A minibinder against a Pseudonocardia STAS domain-containing protein

The starting design is a 92-residue minibinder that lays its third and fourth helices across a surface of loops and strands on its target, a STAS domain-containing protein from Pseudonocardia. Every verdict on binding here, like every structure, comes from computation rather than measurement.

Target sequence: MVRFDGAELSVEVCSPGLRVVRMAGVLDRTTVCRLAGLLATQLARPGCGGHLVVDLGEVGFFATDDLGPLRQAREAARASGVSLHLAGVSARTSLLPVGVTGALAEFSLFDTVERAQQELVGGHAAVGVGGPRDR

Starting design: MLTQKEAYKLAIKILKRLEKAVKKGISEEVAKKKRKEFEKAGKEVKGIPDMQFPNFGIWVYKRILRAKDKKKAAKRALRRIRRAIRYYEKKL

This is the structural model for those sequences.
């Protein structure tokens, strides 16, 4: 658990090739940069591969729609062969500002971390319709 | 139905009340009262864009009640509440 002013961040290795970064608190310009910094740290670790899932389910308030730092983290992940995904926001879509939902929609989204794990690691992702041969 | 500006003012008013309650200490009884206040506010702002504050308020008190160190949890909550208030103040 890493705590910053306005946010708490943690990392969990769920399986080989799948790490979950959990955020709790307020997502604003400062905390989104801190989140992106943690993602960069994970990408630099030996053995980081496959997928990074950012769980936003415990973000209590979205105070920015500028997710540039996360887009940069996604590009850095892609350059390292890692896919970046977000989870935990779809149940709140009607209550979020349109700018926030628009920014989040640019990412690969899962309803929950559990769904992401099931689709990305539990064999379903390997046989998924969107696999490399079925584009 | 409230106007967008009236809803922002309501959000600030209710979040400032939450800030005061957190400074004084959140008991289970205070949290029950605040939950009802936020649920009522959510109904008042239903359909109005950019109204995260009712669910945020409930989220805040739940995290304080479930924390092992309630003093530290309250301190974090105050910072989060102030960030949300600033967000709404900038919209006015």
């Amino acid at each position: 658990m890493v705590r910053f002013d306005g946010a708490e961040l943690s990392v969990e290795v769920c399986s080989p090739g799948l790490r979950v970064v959990r955020m709790a608190g307020v997502l604003d310009r400062t905390t989104v940069c801190r989140l992106a910094g943690l993602l960069a740290t994970q990408l630099a670790r030996p053995g980081c591969g496959g997928h990074l899932v950012v769980d936003l389910g415990e973000v209590g308030f979205f105070a920015t729609d500028d997710l540039g730092p996360l887009r940069q983290a996604r590009e850095a992940a892609r350059a390292s062969g890692v896919s970046l995904h977000l989870a935990g926001v779809s149940a709140r879509t009607s209550l979020l500002p349109v700018g926030v939902t628009g920014a989040l929609a640019e990412f690969s989204l899962f309803d929950t971390v559990e769904r992401a794990q099931q689709e990305l690691v539990g064999g379903h992702a390997a046989v998924g319709v969107g696999g490399p041969r079925d584009r | 139905m409230l106007t967008q500006k009236e809803a922002y003012k309501l959000a600030i008013k209710i979040l400032k009340r939450l800030e005061k309650a957190v400074k004084k200490g959140i008991s289970e009884e205070v949290a029950k009262k605040k939950r009802k206040e936020f649920e009522k506010a959510g109904k008042e702002v239903k359909g109005i864009p950019d109204m995260q504050f009712p669910n945020f308020g409930i989220w805040v008190y739940k995290r304080i009640l479930r924390a092992k160190d309630k003093k530290k949890a309250a301190k974090r909550a105050l910072r989060r509440i102030r960030r949300a208030i600033r967000y709404y103040e900038k919209k006015l």

The binder's Q52, F56, A84, Y87 and Y88 gather around target F61, while its D50 rests against target P97. The other part of the interface is more polar: binder W59 hydrogen-bonds to target E58, and a set of binder arginines faces the target's acidic D5, E8, D28 and E58. Each round makes a substitution in the best binder so far, called the reference, which at first is the starting design.

Round 1. Q52W replaces a helix 3 glutamine that sits among target F61, F62, L96 and P97 and hydrogen-bonds to the F62 backbone. Were the binder to take on Q52W, the predicted result would be a large loss of binding. The variant cannot be placed reliably on the target. Plausibly the indole neither fits the site nor reproduces the amide's hydrogen bond.

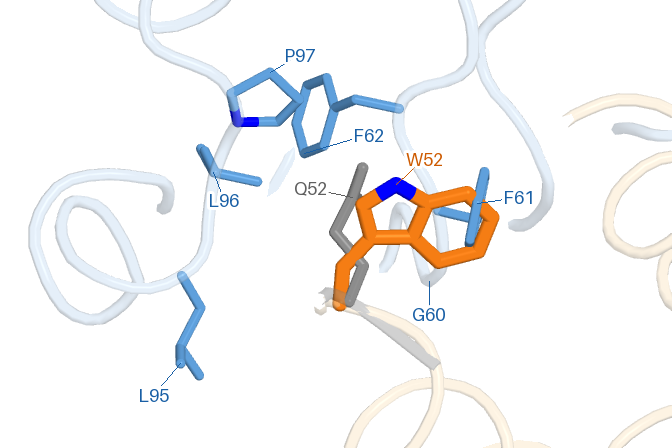
Q52W laid onto the earlier pose, with the old side chain gray, the new one orange, and target residues including F61, F62 and P97 blue. Each close-up shows one of several predicted models, with close polar atoms joined by dashes; a bond that most other predictions lack is treated as absent in the text.

Round 2. N55F changes a helix 3 asparagine that only grazes target L95. As a variant of the reference, N55F is predicted to be a stronger binder. The phenyl ring lies against target G60, R92 and L95, probably burying surface that the small polar side chain leaves open. This design becomes the reference.

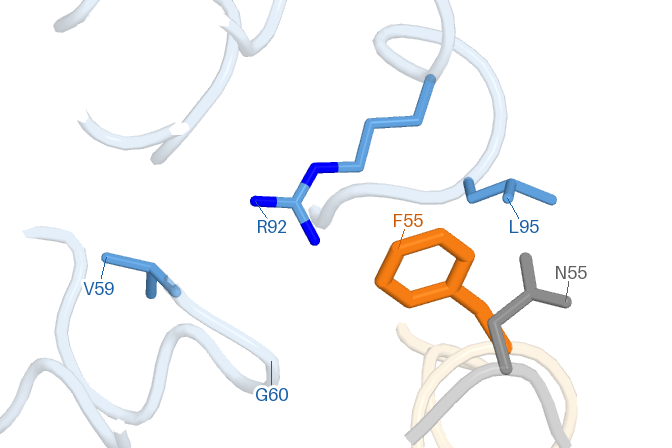
N55F with target V59, G60, R92 and L95.

Round 3. Q52N shortens the glutamine that reaches the backbone of target F62, keeping its amide. The computed outcome is a binder likely far looser than the reference. No trustworthy pose emerges, but the result suggests that an amide is useful here only if the side chain is long enough to deliver it.

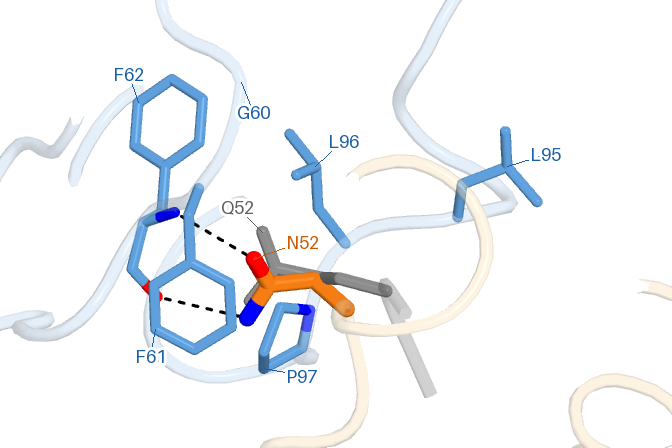
Q52N with target F61, F62, L96 and P97.

Round 4. Q52F puts an aromatic ring where the glutamine meets target F61, F62, L96 and P97. With this substitution, the binder would be expected to lose much of its binding. Again the complex has no dependable geometry. Although the surrounding side chains are nonpolar, matching them apparently does not make up for losing the bond to the backbone.

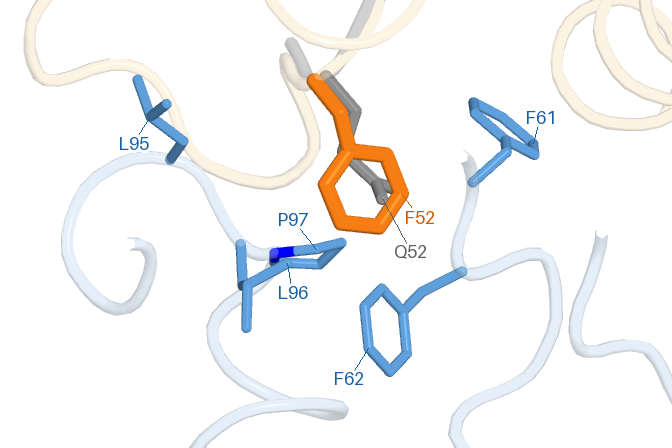
Q52F with target F61, F62, L95, L96 and P97.

Round 5. Q52L exchanges the same glutamine, with its bond to target F62, for a nonpolar residue of similar size. This variant is modelled as a far weaker binder than the reference. Leucine touches target F62, P97 and V100, but lacks the hydrogen bond and the contacts with F61 and L96. Taken together, the substitutions here point to a need for both glutamine's reach and its polar tip.

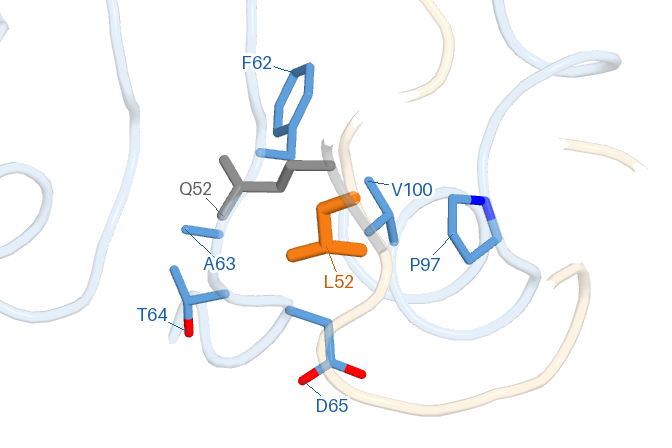
Q52L, with the old binder laid onto the new pose, beside target residues including F62, P97 and V100.

Round 6. R83H alters a helix 4 arginine that forms salt bridges with target D5 and D28, bonds to the D5 backbone and lies against G6 and V26. The prediction is a binder about on par with the reference, so R83 stays. Histidine contacts target D28 and A63, and binder M51 gains a backbone hydrogen bond with target L95, while binder F55 and R80 lose touch with target L95 and G25, respectively. Either the gains offset the losses or the arginine's salt bridges are worth little overall.

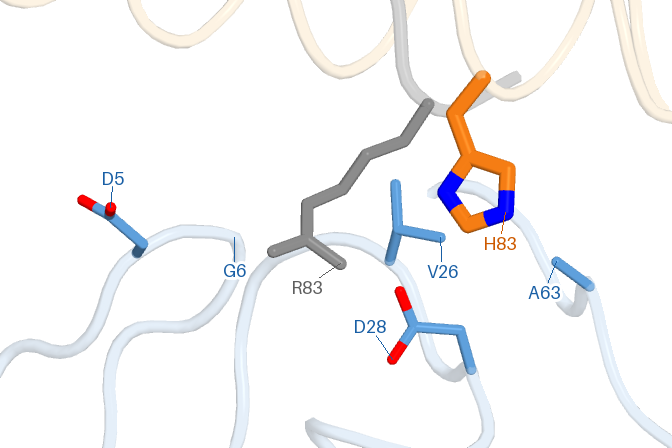
R83H with target D5, G6, V26, D28 and A63.

Round 7. R80E reverses the charge of a helix 4 residue that pairs with target E8 and rests on G25 and V26. Were the binder to adopt it, binding would be predicted to fall. Glutamate keeps only the V26 contact. Binder R63 also loses its bridge to target E58, and binder Q52 and F55 part from target P97 and L95. An acid is probably unwelcome so near the target's own carboxylates.

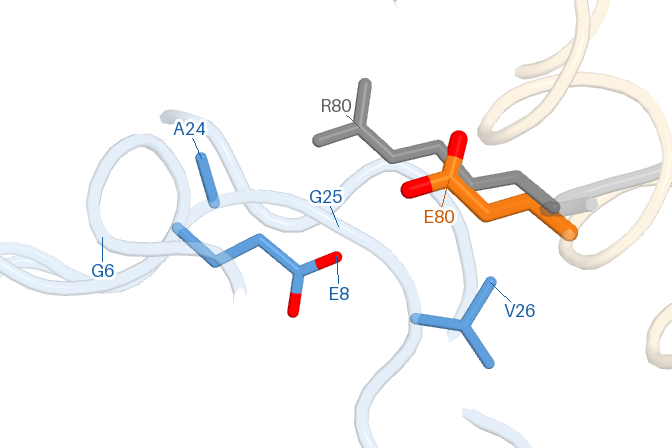
R80E with target G6, E8, G25 and V26.

Round 8. F53D puts an acid in place of a helix 3 phenylalanine that has only glancing contact with target F61. The variant is computed to be a much weaker binder than the reference. Aspartate makes no consistent contact with the target, and binder W59 loses a hydrogen bond to target E58. That hardly explains so large a drop; F53 may instead support the binder's own fold.

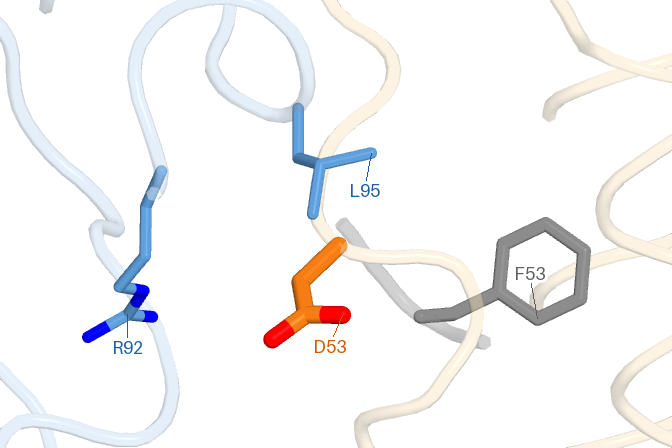
F53D, with the old binder laid onto the new pose, and target R92 and L95.

Round 9. W59S removes a helix 3 indole that covers target G25, E58 and G60 and hydrogen-bonds to E58, including its backbone. The modelled outcome is a binder likely looser than the reference. Serine just brushes target G60, and new contacts from binder R76 to target R3 and binder R80 to target G6 do not compensate. The glycines presumably leave a flat patch that suits a broad ring.

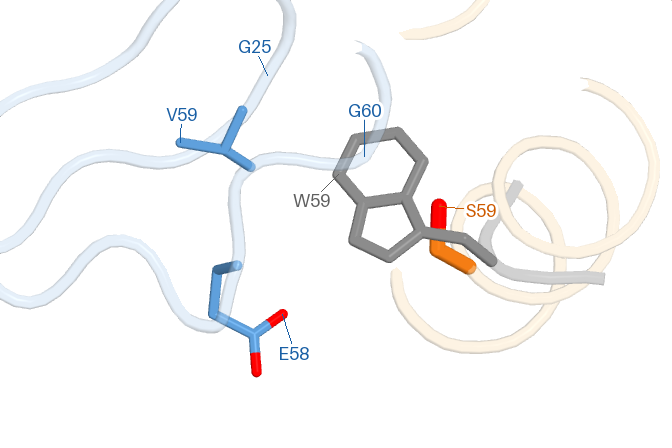
W59S with target G25, E58, V59 and G60.

Round 10. D50V changes the loop aspartate just before helix 3, which leans on target P97. Were the binder to carry valine here, the expected result would be a large loss of binding. The variant finds no reliable placement, so contacts cannot supply the reason. Aspartates often cap the start of a helix, and this one may help position binder Q52.

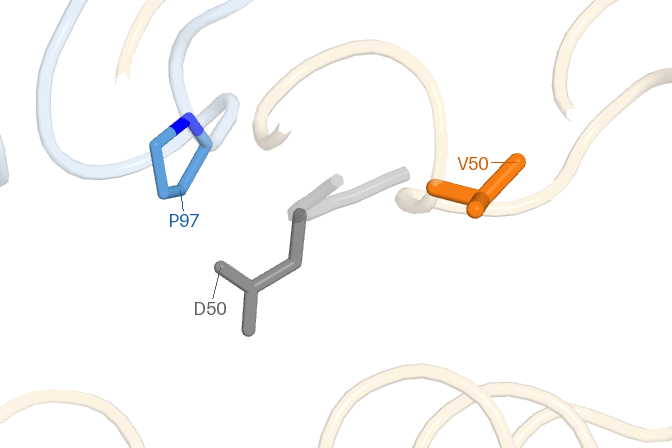
D50V laid onto the earlier pose, with target P97.

Round 11. R63K keeps the positive charge of a helix 3 arginine that bridges target E8 and E58. As a variant of the reference, R63K is predicted to bind more weakly. Lysine pairs with E58 alone, and binder W59 loses its hydrogen bonds to that same residue. The longer, forked arginine seems to span both acids and hold E58 in place for the tryptophan.

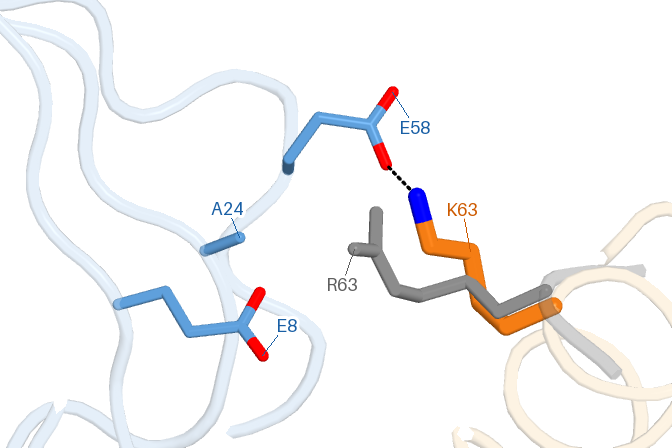
R63K with target E8, A24 and E58.

Round 12. Y87H puts a smaller ring in place of the helix 4 tyrosine lying against target F61 and A63. The prediction is a binder likely looser than the reference. Histidine holds F61 but loses A63. As with R83H, binder M51 gains a backbone bond to target L95 while binder F55 lets go of it. Tyrosine probably covers this edge of the site more fully.

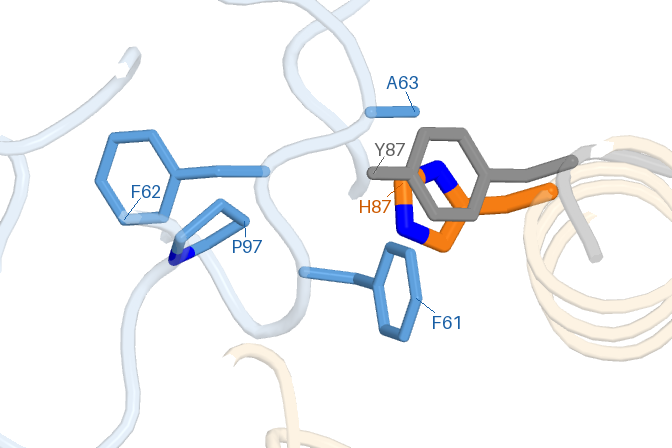
Y87H with target F61, F62, A63 and P97.

Round 13. R80N swaps the arginine that pairs with target E8 and touches G25 and V26 for a short neutral amide. Were the binder to take on R80N, the predicted result would be improved binding. Asparagine keeps G25 and V26, settles against target G6 and hydrogen-bonds to its backbone, while binder R76 gains contact with target R3 and G6. The lost salt bridge may be dispensable because binder R63 and R76 already engage E8. The reference now carries N55F and R80N.

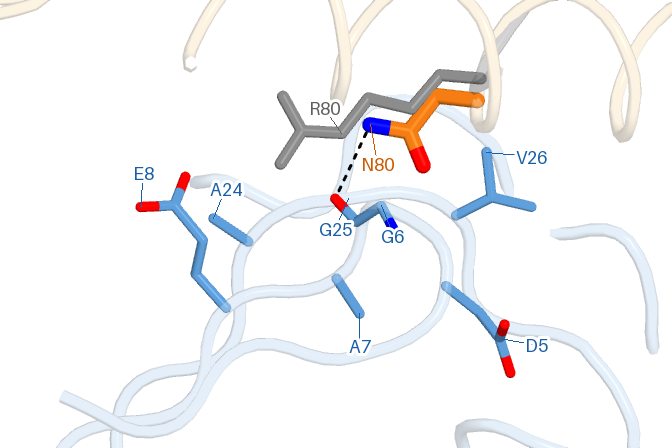
R80N with target residues including G6, E8, G25 and V26.

Round 14. W59N places an amide where the tryptophan spreads over target G25, E58 and G60 and bonds to E58. This variant is modelled as a weaker binder than the new reference. Asparagine scarcely reaches E58 and G60, binder F55 loses target L95, and binder R83 loses its salt bridge to target D5. As with serine, a small polar group appears unable to stand in for the ring.

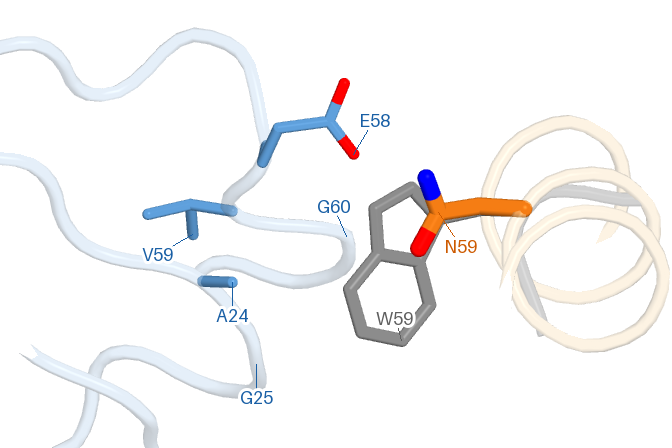
W59N with target G25, E58, V59 and G60.

Round 15. R76E reverses a helix 4 charge with mixed surroundings: the arginine pairs with target E8 and touches G6, but also lies against the positive R3. The computed outcome is a binder likely looser than the reference. Glutamate forms a salt bridge with R3, but now sits near the like charge of E8 and gives up the arginine's packing. On this mostly acidic surface, that looks like a poor exchange.

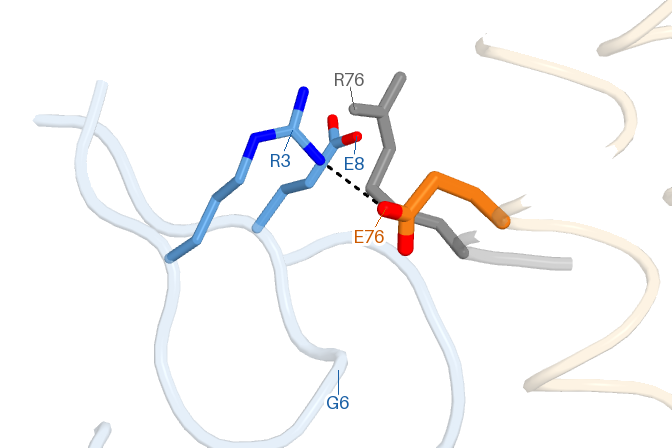
R76E with target R3, G6 and E8.

Round 16. R83K substitutes lysine for the arginine that bridges target D5 and D28, bonds to the D5 backbone and touches V26. With lysine here, the binder would be expected to bind more strongly. The salt bridges, backbone bond and V26 contact all remain, while close packing shifts from D5 to D28. The slimmer side chain may fit better, though so small a change in contacts leaves the reason uncertain. R83K joins N55F and R80N in the reference.

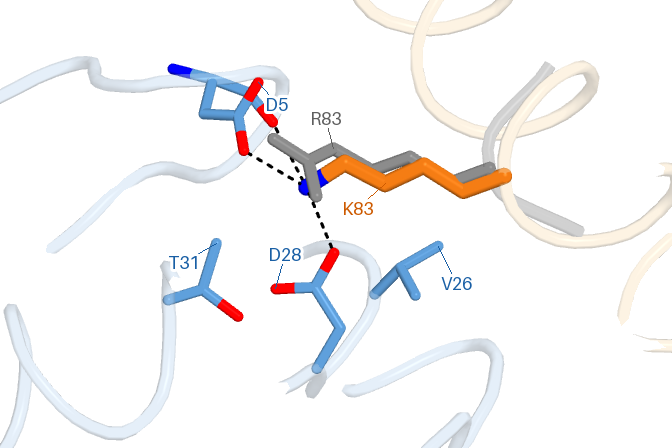
R83K with target D5, V26, D28 and T31.

Round 17. A84M lengthens a helix 4 alanine that sits directly against target F61. As a variant of the reference, A84M is predicted to be a far weaker binder. Methionine still touches F61, but binder Y88 no longer does. Binder R79 also loses its bridge to target D5, and binder K83 its packing against target D28. The added bulk probably props helix 4 away from the surface.

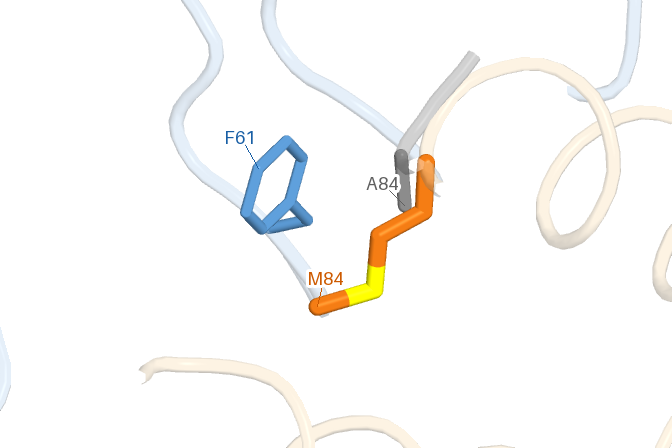
A84M with target F61.

Round 18. N80E replaces the asparagine that bonds to the backbone of target G6 and rests against G6 and V26. The modelled outcome is a binder likely looser than the reference. Glutamate again touches only V26, while binder R76 loses its packing against target R3 and G6, and binder R79 against target D5. A carboxylate cannot donate a hydrogen bond as the amide can, and the nearby target acids probably repel it.

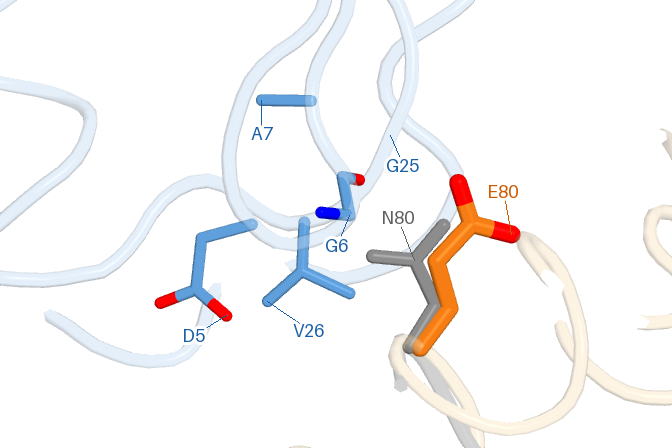
N80E with target D5, G6, A7, G25 and V26.

The best design of the series is that of round 16, carrying N55F, R80N and R83K. It is predicted to bind far better than the starting design, and its interface is modelled with confidence.

Final design: MLTQKEAYKLAIKILKRLEKAVKKGISEEVAKKKRKEFEKAGKEVKGIPDMQFPFFGIWVYKRILRAKDKKKAAKRALRNIRKAIRYYEKKL

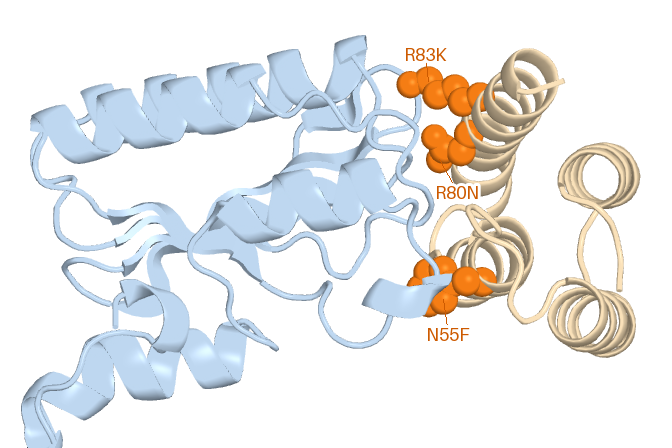
The final complex, with the target pale blue, the binder pale orange and the side chains that differ from the start as orange spheres.

The predictions favor a binder that closely surrounds target F61 and covers the surface beside it. That means glutamine at binder position 52 to reach the target's F62 backbone, a small residue at 84, and large aromatics at 55, 59 and 87. Binder F56 and Y88 complete this patch, though neither is varied here. Binder D50 and F53 are worth keeping despite their sparse contacts, possibly because they shape the binder itself.

Across the target's acidic stretch, the predictions favor particular side chains over positive charge alone: arginine at binder position 63 to span target E8 and E58, arginine at 76 for target E8, lysine at 83 between target D5 and D28, and a neutral asparagine at 80 to bond to the target's G6 backbone. They argue against acids at 76 or 80, small polar residues at 59, added bulk at 84, and shorter, bulkier or nonpolar replacements for Q52.